# Minibinder interface review: an HTH arsR-type domain

The target is an HTH arsR-type domain-containing protein.

Target sequence: MLIDILISKVRVKIFELFLGLPGQSYHVREIVRRVGEEINAVRRELARLEKTGFVQSEWRANRRYYSVKRDFIFLPEFLSMINKNIGLGGAIIKNRAKLGKISFAMLSGSFVKGKPYNQNDIDLFVVGTIVLPELSSIIKEEEARRNREINFTPMTDEEFNFRKNRRDPFVLNILSKPRVMLIGEEEELVKL

Starting binder: MDKLEKMAEKVNNNTFTEEELEEFEADIKEVIENIDSEEDEEIALYYMGVYFIARLILEERKKQ

In silico complex, binder last:
Amino acid sequence: MLIDILISKVRVKIFELFLGLPGQSYHVREIVRRVGEEINAVRRELARLEKTGFVQSEWRANRRYYSVKRDFIFLPEFLSMINKNIGLGGAIIKNRAKLGKISFAMLSGSFVKGKPYNQNDIDLFVVGTIVLPELSSIIKEEEARRNREINFTPMTDEEFNFRKNRRDPFVLNILSKPRVMLIGEEEELVKL
Amino acid sequence: MDKLEKMAEKVNNNTFTEEELEEFEADIKEVIENIDSEEDEEIALYYMGVYFIARLILEERKKQ
Repeated sequence: MLIDILISKVRVKIFELFLGLPGQSYHVREIVRRVGEEINAVRRELARLEKTGFVQSEWRANRRYYSVKRDFIFLPEFLSMINKNIGLGGAIIKNRAKLGKISFAMLSGSFVKGKPYNQNDIDLFVVGTIVLPELSSIIKEEEARRNREINFTPMTDEEFNFRKNRRDPFVLNILSKPRVMLIGEEEELVKL
Repeated sequence: MDKLEKMAEKVNNNTFTEEELEEFEADIKEVIENIDSEEDEEIALYYMGVYFIARLILEERKKQ
């Protein structure tokens, strides 16, 4: 147990797996395959990571599945760092000049909570004058990486300000959800 | 622990160098070797996570 605090090769690989696609759930044999380490070593490290509160597990039939624990103390900060620099969020920030005049861009849903995908959650909300073909290309790459559709909502500045000022339920619902800001200031986004 | 906090900011902003990441790894190992409490363990876990994220960012840079 005291050795649990030591950095191990297996632990590093498991961390990279889970941080690379937060919100994914894996059974043990899938983790072993992706990490490429011996199964008992993987099981020991998963048990240690569960004890620290980084991952959680559940049984489904005869398989034990692991995912990042939703209430892991540092998850919001880690997801913010990942979303700003890697994948969809990183691509939006990097290609900002090609995407038009964007006032706000934010990620939400499973991108920011480490929860399973919910098709009713908005993943990406963008306010501004958007070059849709360019943004659609970036979104398609993320859809391929995650093997699922990205729930994307665009809005002009005029429509956003109008609906926000009238307290439109659709806009208020978006603004009530956790998010990672990619472009624009959160204070200005949520200000009524 | 000002060095560790500064490095976490650089990771968040994608402004760190490979040299700074190597120094960060060494600093984290020292933190781990000196763990004396549950609070120390949480600090170590946080910076290990930041280190792993920095490695993912470096891999993303190399694809470009």

All structures and changes in binding described here are computational predictions, unconfirmed by measurement.

## Helix 3 and the patch around target F78

Trial 1 changes the binder's I to K at position 53, and the result is far inferior to the starting design by the score. The isoleucine, in helix 3, rests against target F78, M81 and I82, whereas the lysine variant cannot be placed reliably. Burying a charge among these nonpolar side chains is probably too costly.

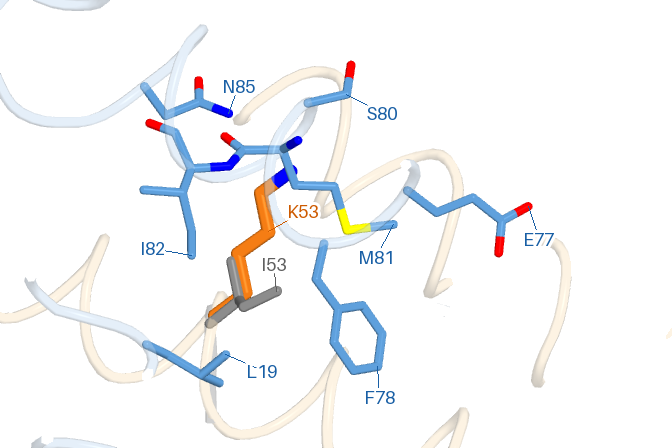
I to K at position 53, overlaid on the earlier pose near target F78, M81 and I82, with the old side chain gray, the new one orange and target residues blue. In every panel, a dashed line is a polar contact in that particular model; a bond that most other predictions lack is treated as absent in the text.

Trial 2, I to V at position 53, is also far inferior. Valine reaches the same target residues, and binder E33 picks up target I3, so the contacts alone do not explain the drop. With one carbon fewer, valine may fill the patch less snugly.

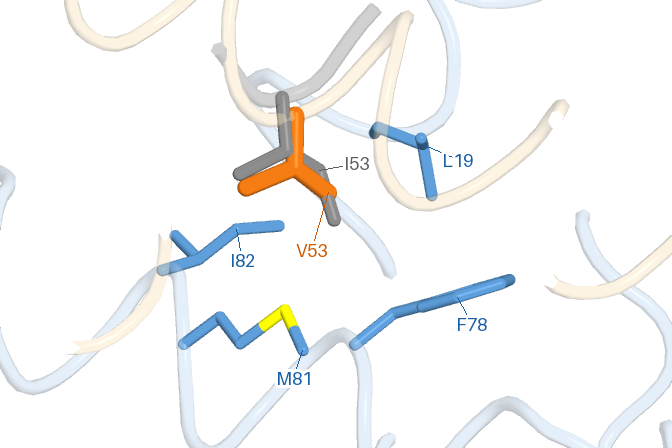
I to V at position 53, with target L19, F78, M81 and I82.

In trial 3, Y to L at position 46 is far inferior by the score. This helix 3 tyrosine lies against target F74 and F78, and with leucine no dependable binding mode emerges. The two phenylalanines may need a broad aromatic partner.

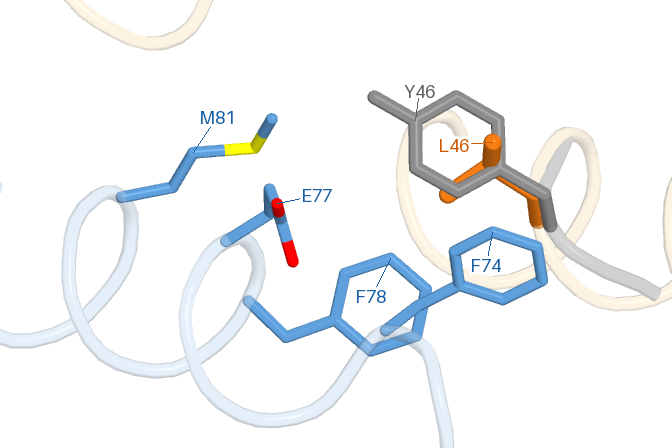
Y to L at position 46, with target F74, E77, F78 and M81.

## Contact positions across the binder's helices

Trial 4 changes E to Y at position 5 and is level with the starting design. Neither residue at this helix 1 position touches the target consistently, which probably explains the indifference. The mutation is not kept.

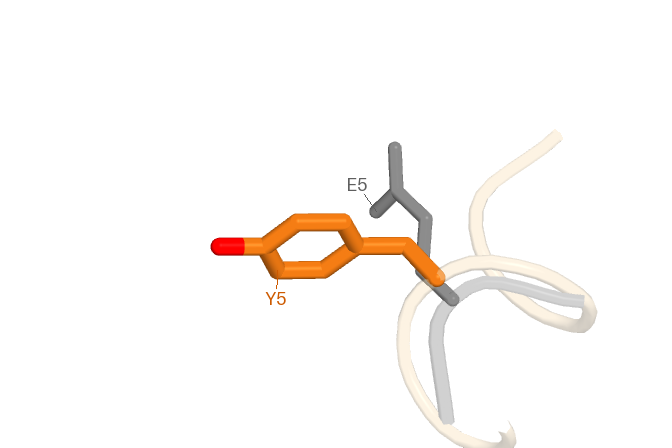
E to Y at position 5, with no target residue near enough to show.

Trial 5 combines E to Y at position 5 with G to A at position 49, and the pair is far inferior. The helix 3 glycine only grazes target L19 and F78, and the variant has no convincing placement. Since Y5 alone makes little difference, A49 is the likely cause: the helix may sit too close here to admit even a methyl group.

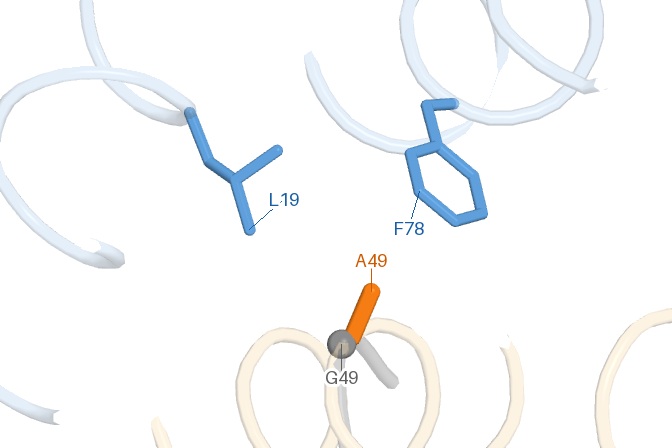
G to A at position 49, with target L19 and F78.

For trial 6, I to V at position 32, the score is essentially unchanged. This helix 2 residue trades target I7 for I3, apparently an even exchange of nonpolar contacts. I32 stays.

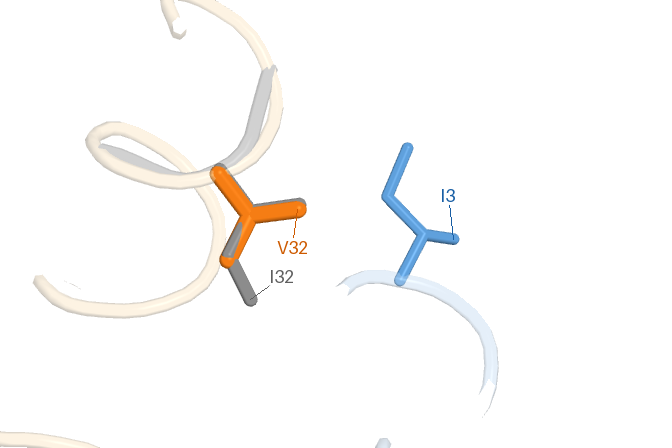
I to V at position 32 beside target I3, with the old binder overlaid on the new pose.

Trial 7, I to G at position 53, proves far inferior. No side chain remains to cover target F78, M81 and I82, and the binder's position becomes uncertain. Glycine may also destabilize the helix.

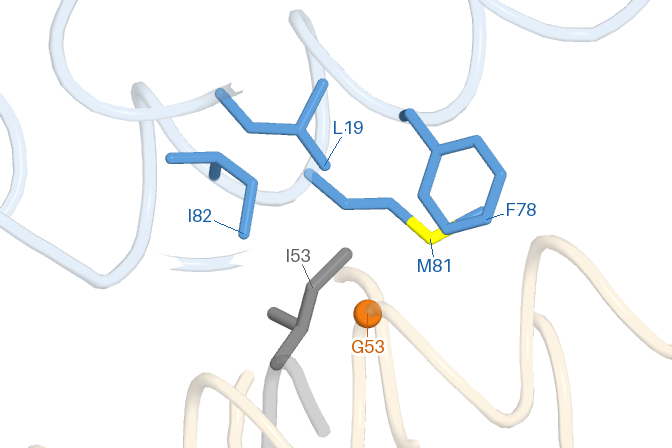
I to G at position 53, with target L19, F78, M81 and I82.

With V to D at position 50, trial 8 is likewise far inferior. The helix 3 valine leans on target M81, while aspartate yields no reliable complex. A carboxylate would probably lose its water here without finding a polar partner. The starting design remains the best design so far.

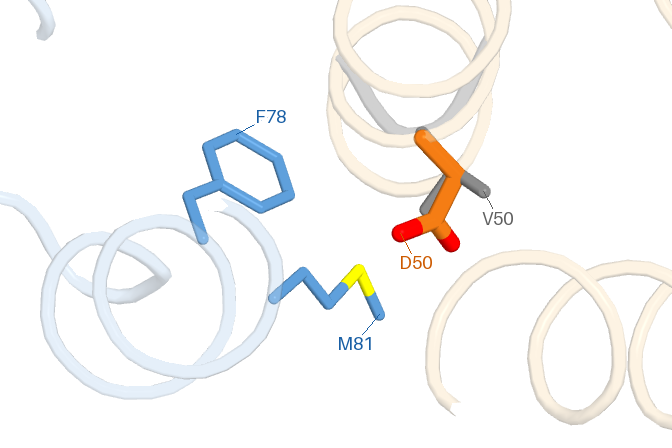
V to D at position 50, overlaid on the earlier pose near target F78 and M81.

## Along helix 3, near target R11, T52 and F78

Trial 9 makes two mutations, M to E at position 48 and R to N at position 55, and is superior by the score. Where methionine only brushes target R11, glutamate forms a salt bridge with it and also lies against target I7. Position 55 gives up its salt bridge to target E16 and has no consistent partner. Binder F52 gains target E16 and L19, while binder Q64 stops resting on target K94. The new charge pair is a plausible benefit, but neither mutation is tested alone. Both are carried forward.

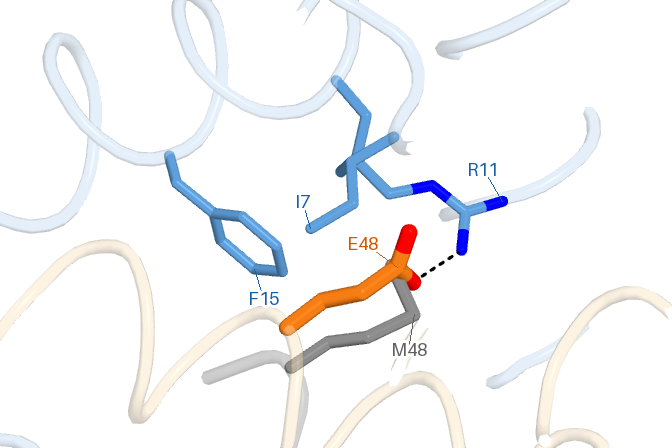
M to E at position 48, with target I7, R11 and F15.

Trial 10 changes E to K at position 42 and is superior again, becoming the best design so far. The glutamate hardly reaches target F74, whereas the lysine settles against target T52. Binder L45 also gains target R11, L49 and F54. No new salt bridge appears, so the benefit may come from better seating of this end of helix 3.

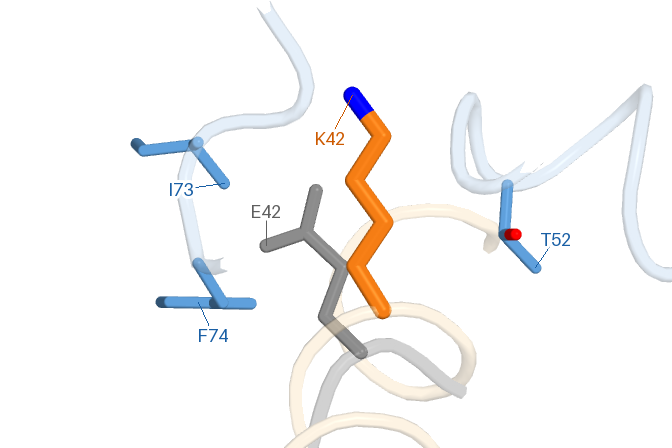
E to K at position 42, with target T52, I73 and F74.

Trial 11, L to W at position 45, is far inferior to that design. Tryptophan keeps leucine's contacts with target F15, L49, T52, F54 and F72 but loses R11. Binder L56 gains target E16, yet binder K42 leaves T52, E48 leaves I7, and N12 loses a hydrogen bond to target S80. The bulky ring seems to fit only by displacing the binder elsewhere.

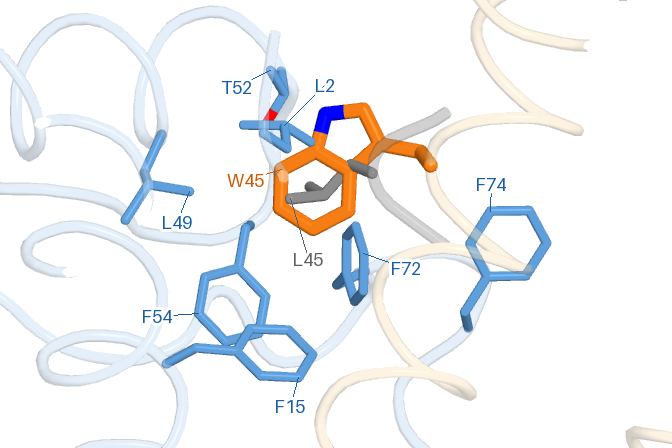
L to W at position 45, with target F15, L49, T52, F54 and F72.

In trial 12, I to T at position 53 is far inferior by the score. Threonine holds target M81 but lets go of F78 and I82, and binder F52 loses target L19. Together with lysine, valine and glycine, this suggests that the site needs both isoleucine's bulk and its nonpolar character.

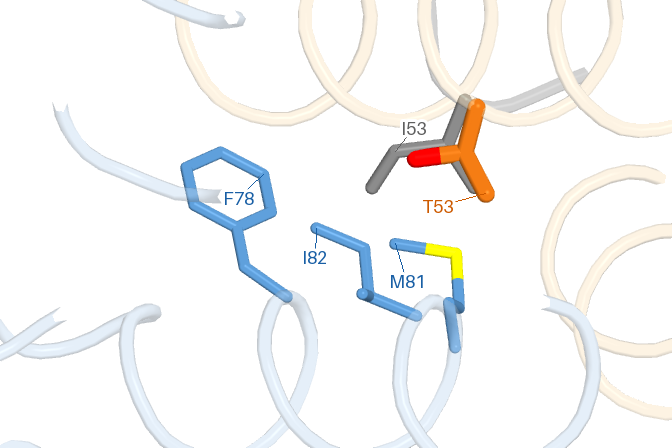
I to T at position 53, with target F78, M81 and I82.

Trial 13 changes E to G at position 48 and comes out inferior. The salt bridge to target R11 and the contact with I7 disappear, and the binder shifts. Binder L45 moves from target R11 to F74 and L56 gains E16, while the N12 bond to S80 and the K42 contact with T52 are lost. This supports an anchoring role for E48, although glycine's flexibility could contribute.

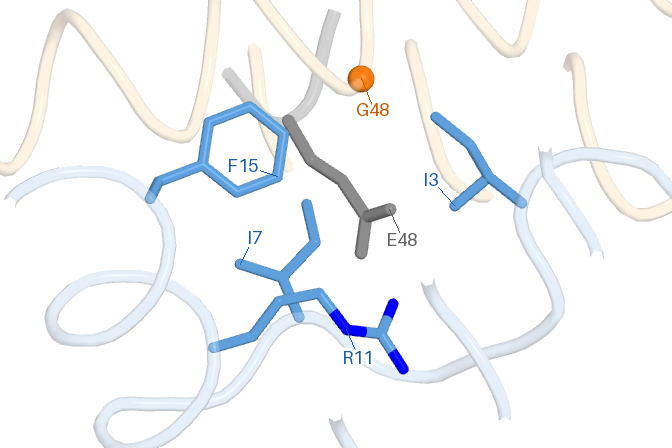
E to G at position 48, with target I3, I7, R11 and F15.

## The flanks at target F74 and I86

Trial 14, A to M at position 8, is superior by the score and is carried forward. The helix 1 alanine scarcely meets target M81, but methionine spans both M81 and F74. Binder M1 and L4 also reach F74, and V11 reaches M81. Drawing helix 1 onto this nonpolar surface apparently outweighs the losses in helix 3, where L45 leaves target L49 and Y46 leaves E77 and F78.

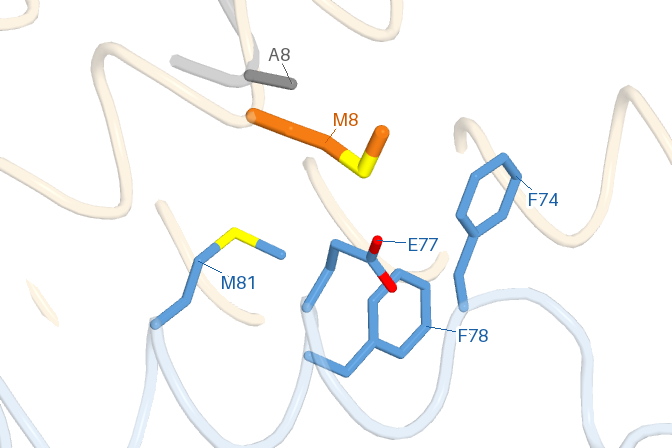
A to M at position 8, with target F74, E77, F78 and M81.

Trial 15 pairs L to E at position 56 with Q to N at position 64, and is inferior to the best design so far. The helix 3 leucine covers target I86, whereas glutamate brings a negative charge close to target E16. At the binder's tail, the shorter asparagine keeps little of glutamine's contact with target K94. Charge repulsion is a reasonable suspect, but the two effects cannot be separated.

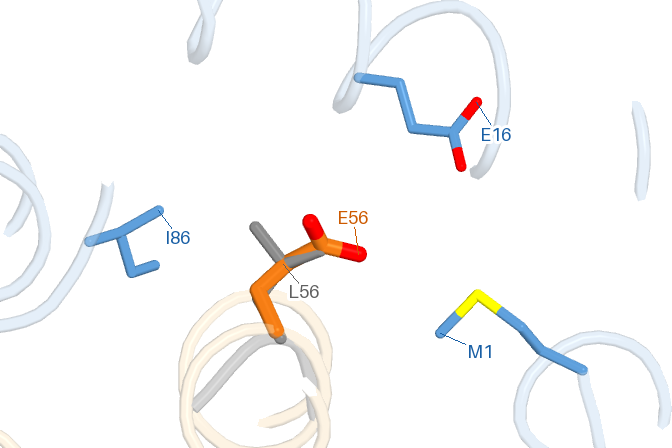
L to E at position 56, with target M1, E16 and I86.

Trial 16, I to L at position 57, is far inferior despite the similar chemistry. Both side chains meet target N85 and I86, and binder Y46 regains target F78. However, binder M1, L4 and M8 all lose target F74. The different branching may tilt the binder enough to loosen helix 1.

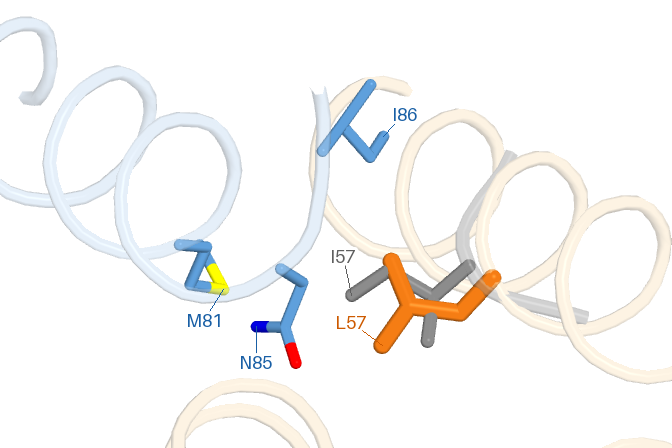
I to L at position 57, with target M81, N85 and I86.

## The interface as a whole

The best design overall comes from trial 14 and is far superior to the start by the score, with a confidently predicted interface. It carries A to M at position 8, E to K at position 42, M to E at position 48 and R to N at position 55.

Final binder: MDKLEKMMEKVNNNTFTEEELEEFEADIKEVIENIDSEEDEKIALYYEGVYFIANLILEERKKQ

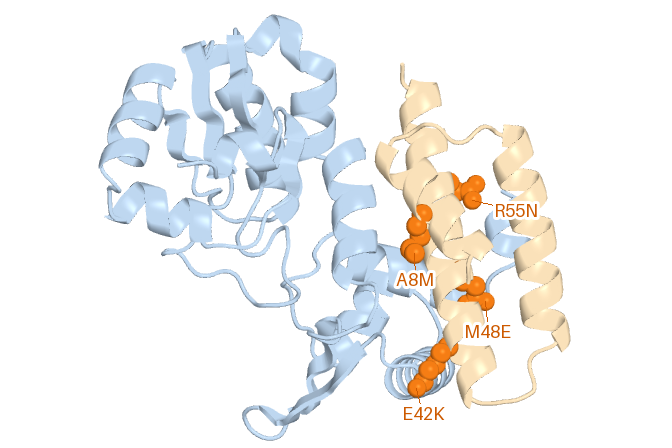
The final complex, with the target pale blue, the binder pale orange and the side chains that differ from the start as orange spheres.

The predictions favor a closely fitted, mostly nonpolar helix 3. They prefer isoleucine at binder position 53 against target L19, F78, M81 and I82, leucine at 45 against F15, F54 and F72, and tyrosine at 46 beside F72, I73 and F74. Binder V50 and I57 are worth preserving, as, less certainly, are G49 and L56. Binder F52 makes broad contact around target F15 but is never varied.

Around that core, the predictions favor glutamate at binder position 48 for target R11, lysine at 42 beside target T52, and a long nonpolar side chain at 8 to bridge target F74 and M81. Binder positions 5 and 32 tolerate the substitutions tried.

The changes to avoid are charge at binder position 50 or 53, smaller residues at 46 or 53, extra bulk at 45 and probably 49, and possibly an acid near target E16. Even conservative swaps at 53 and 57 sharply weaken predicted binding, so shape appears to matter as much as hydrophobicity.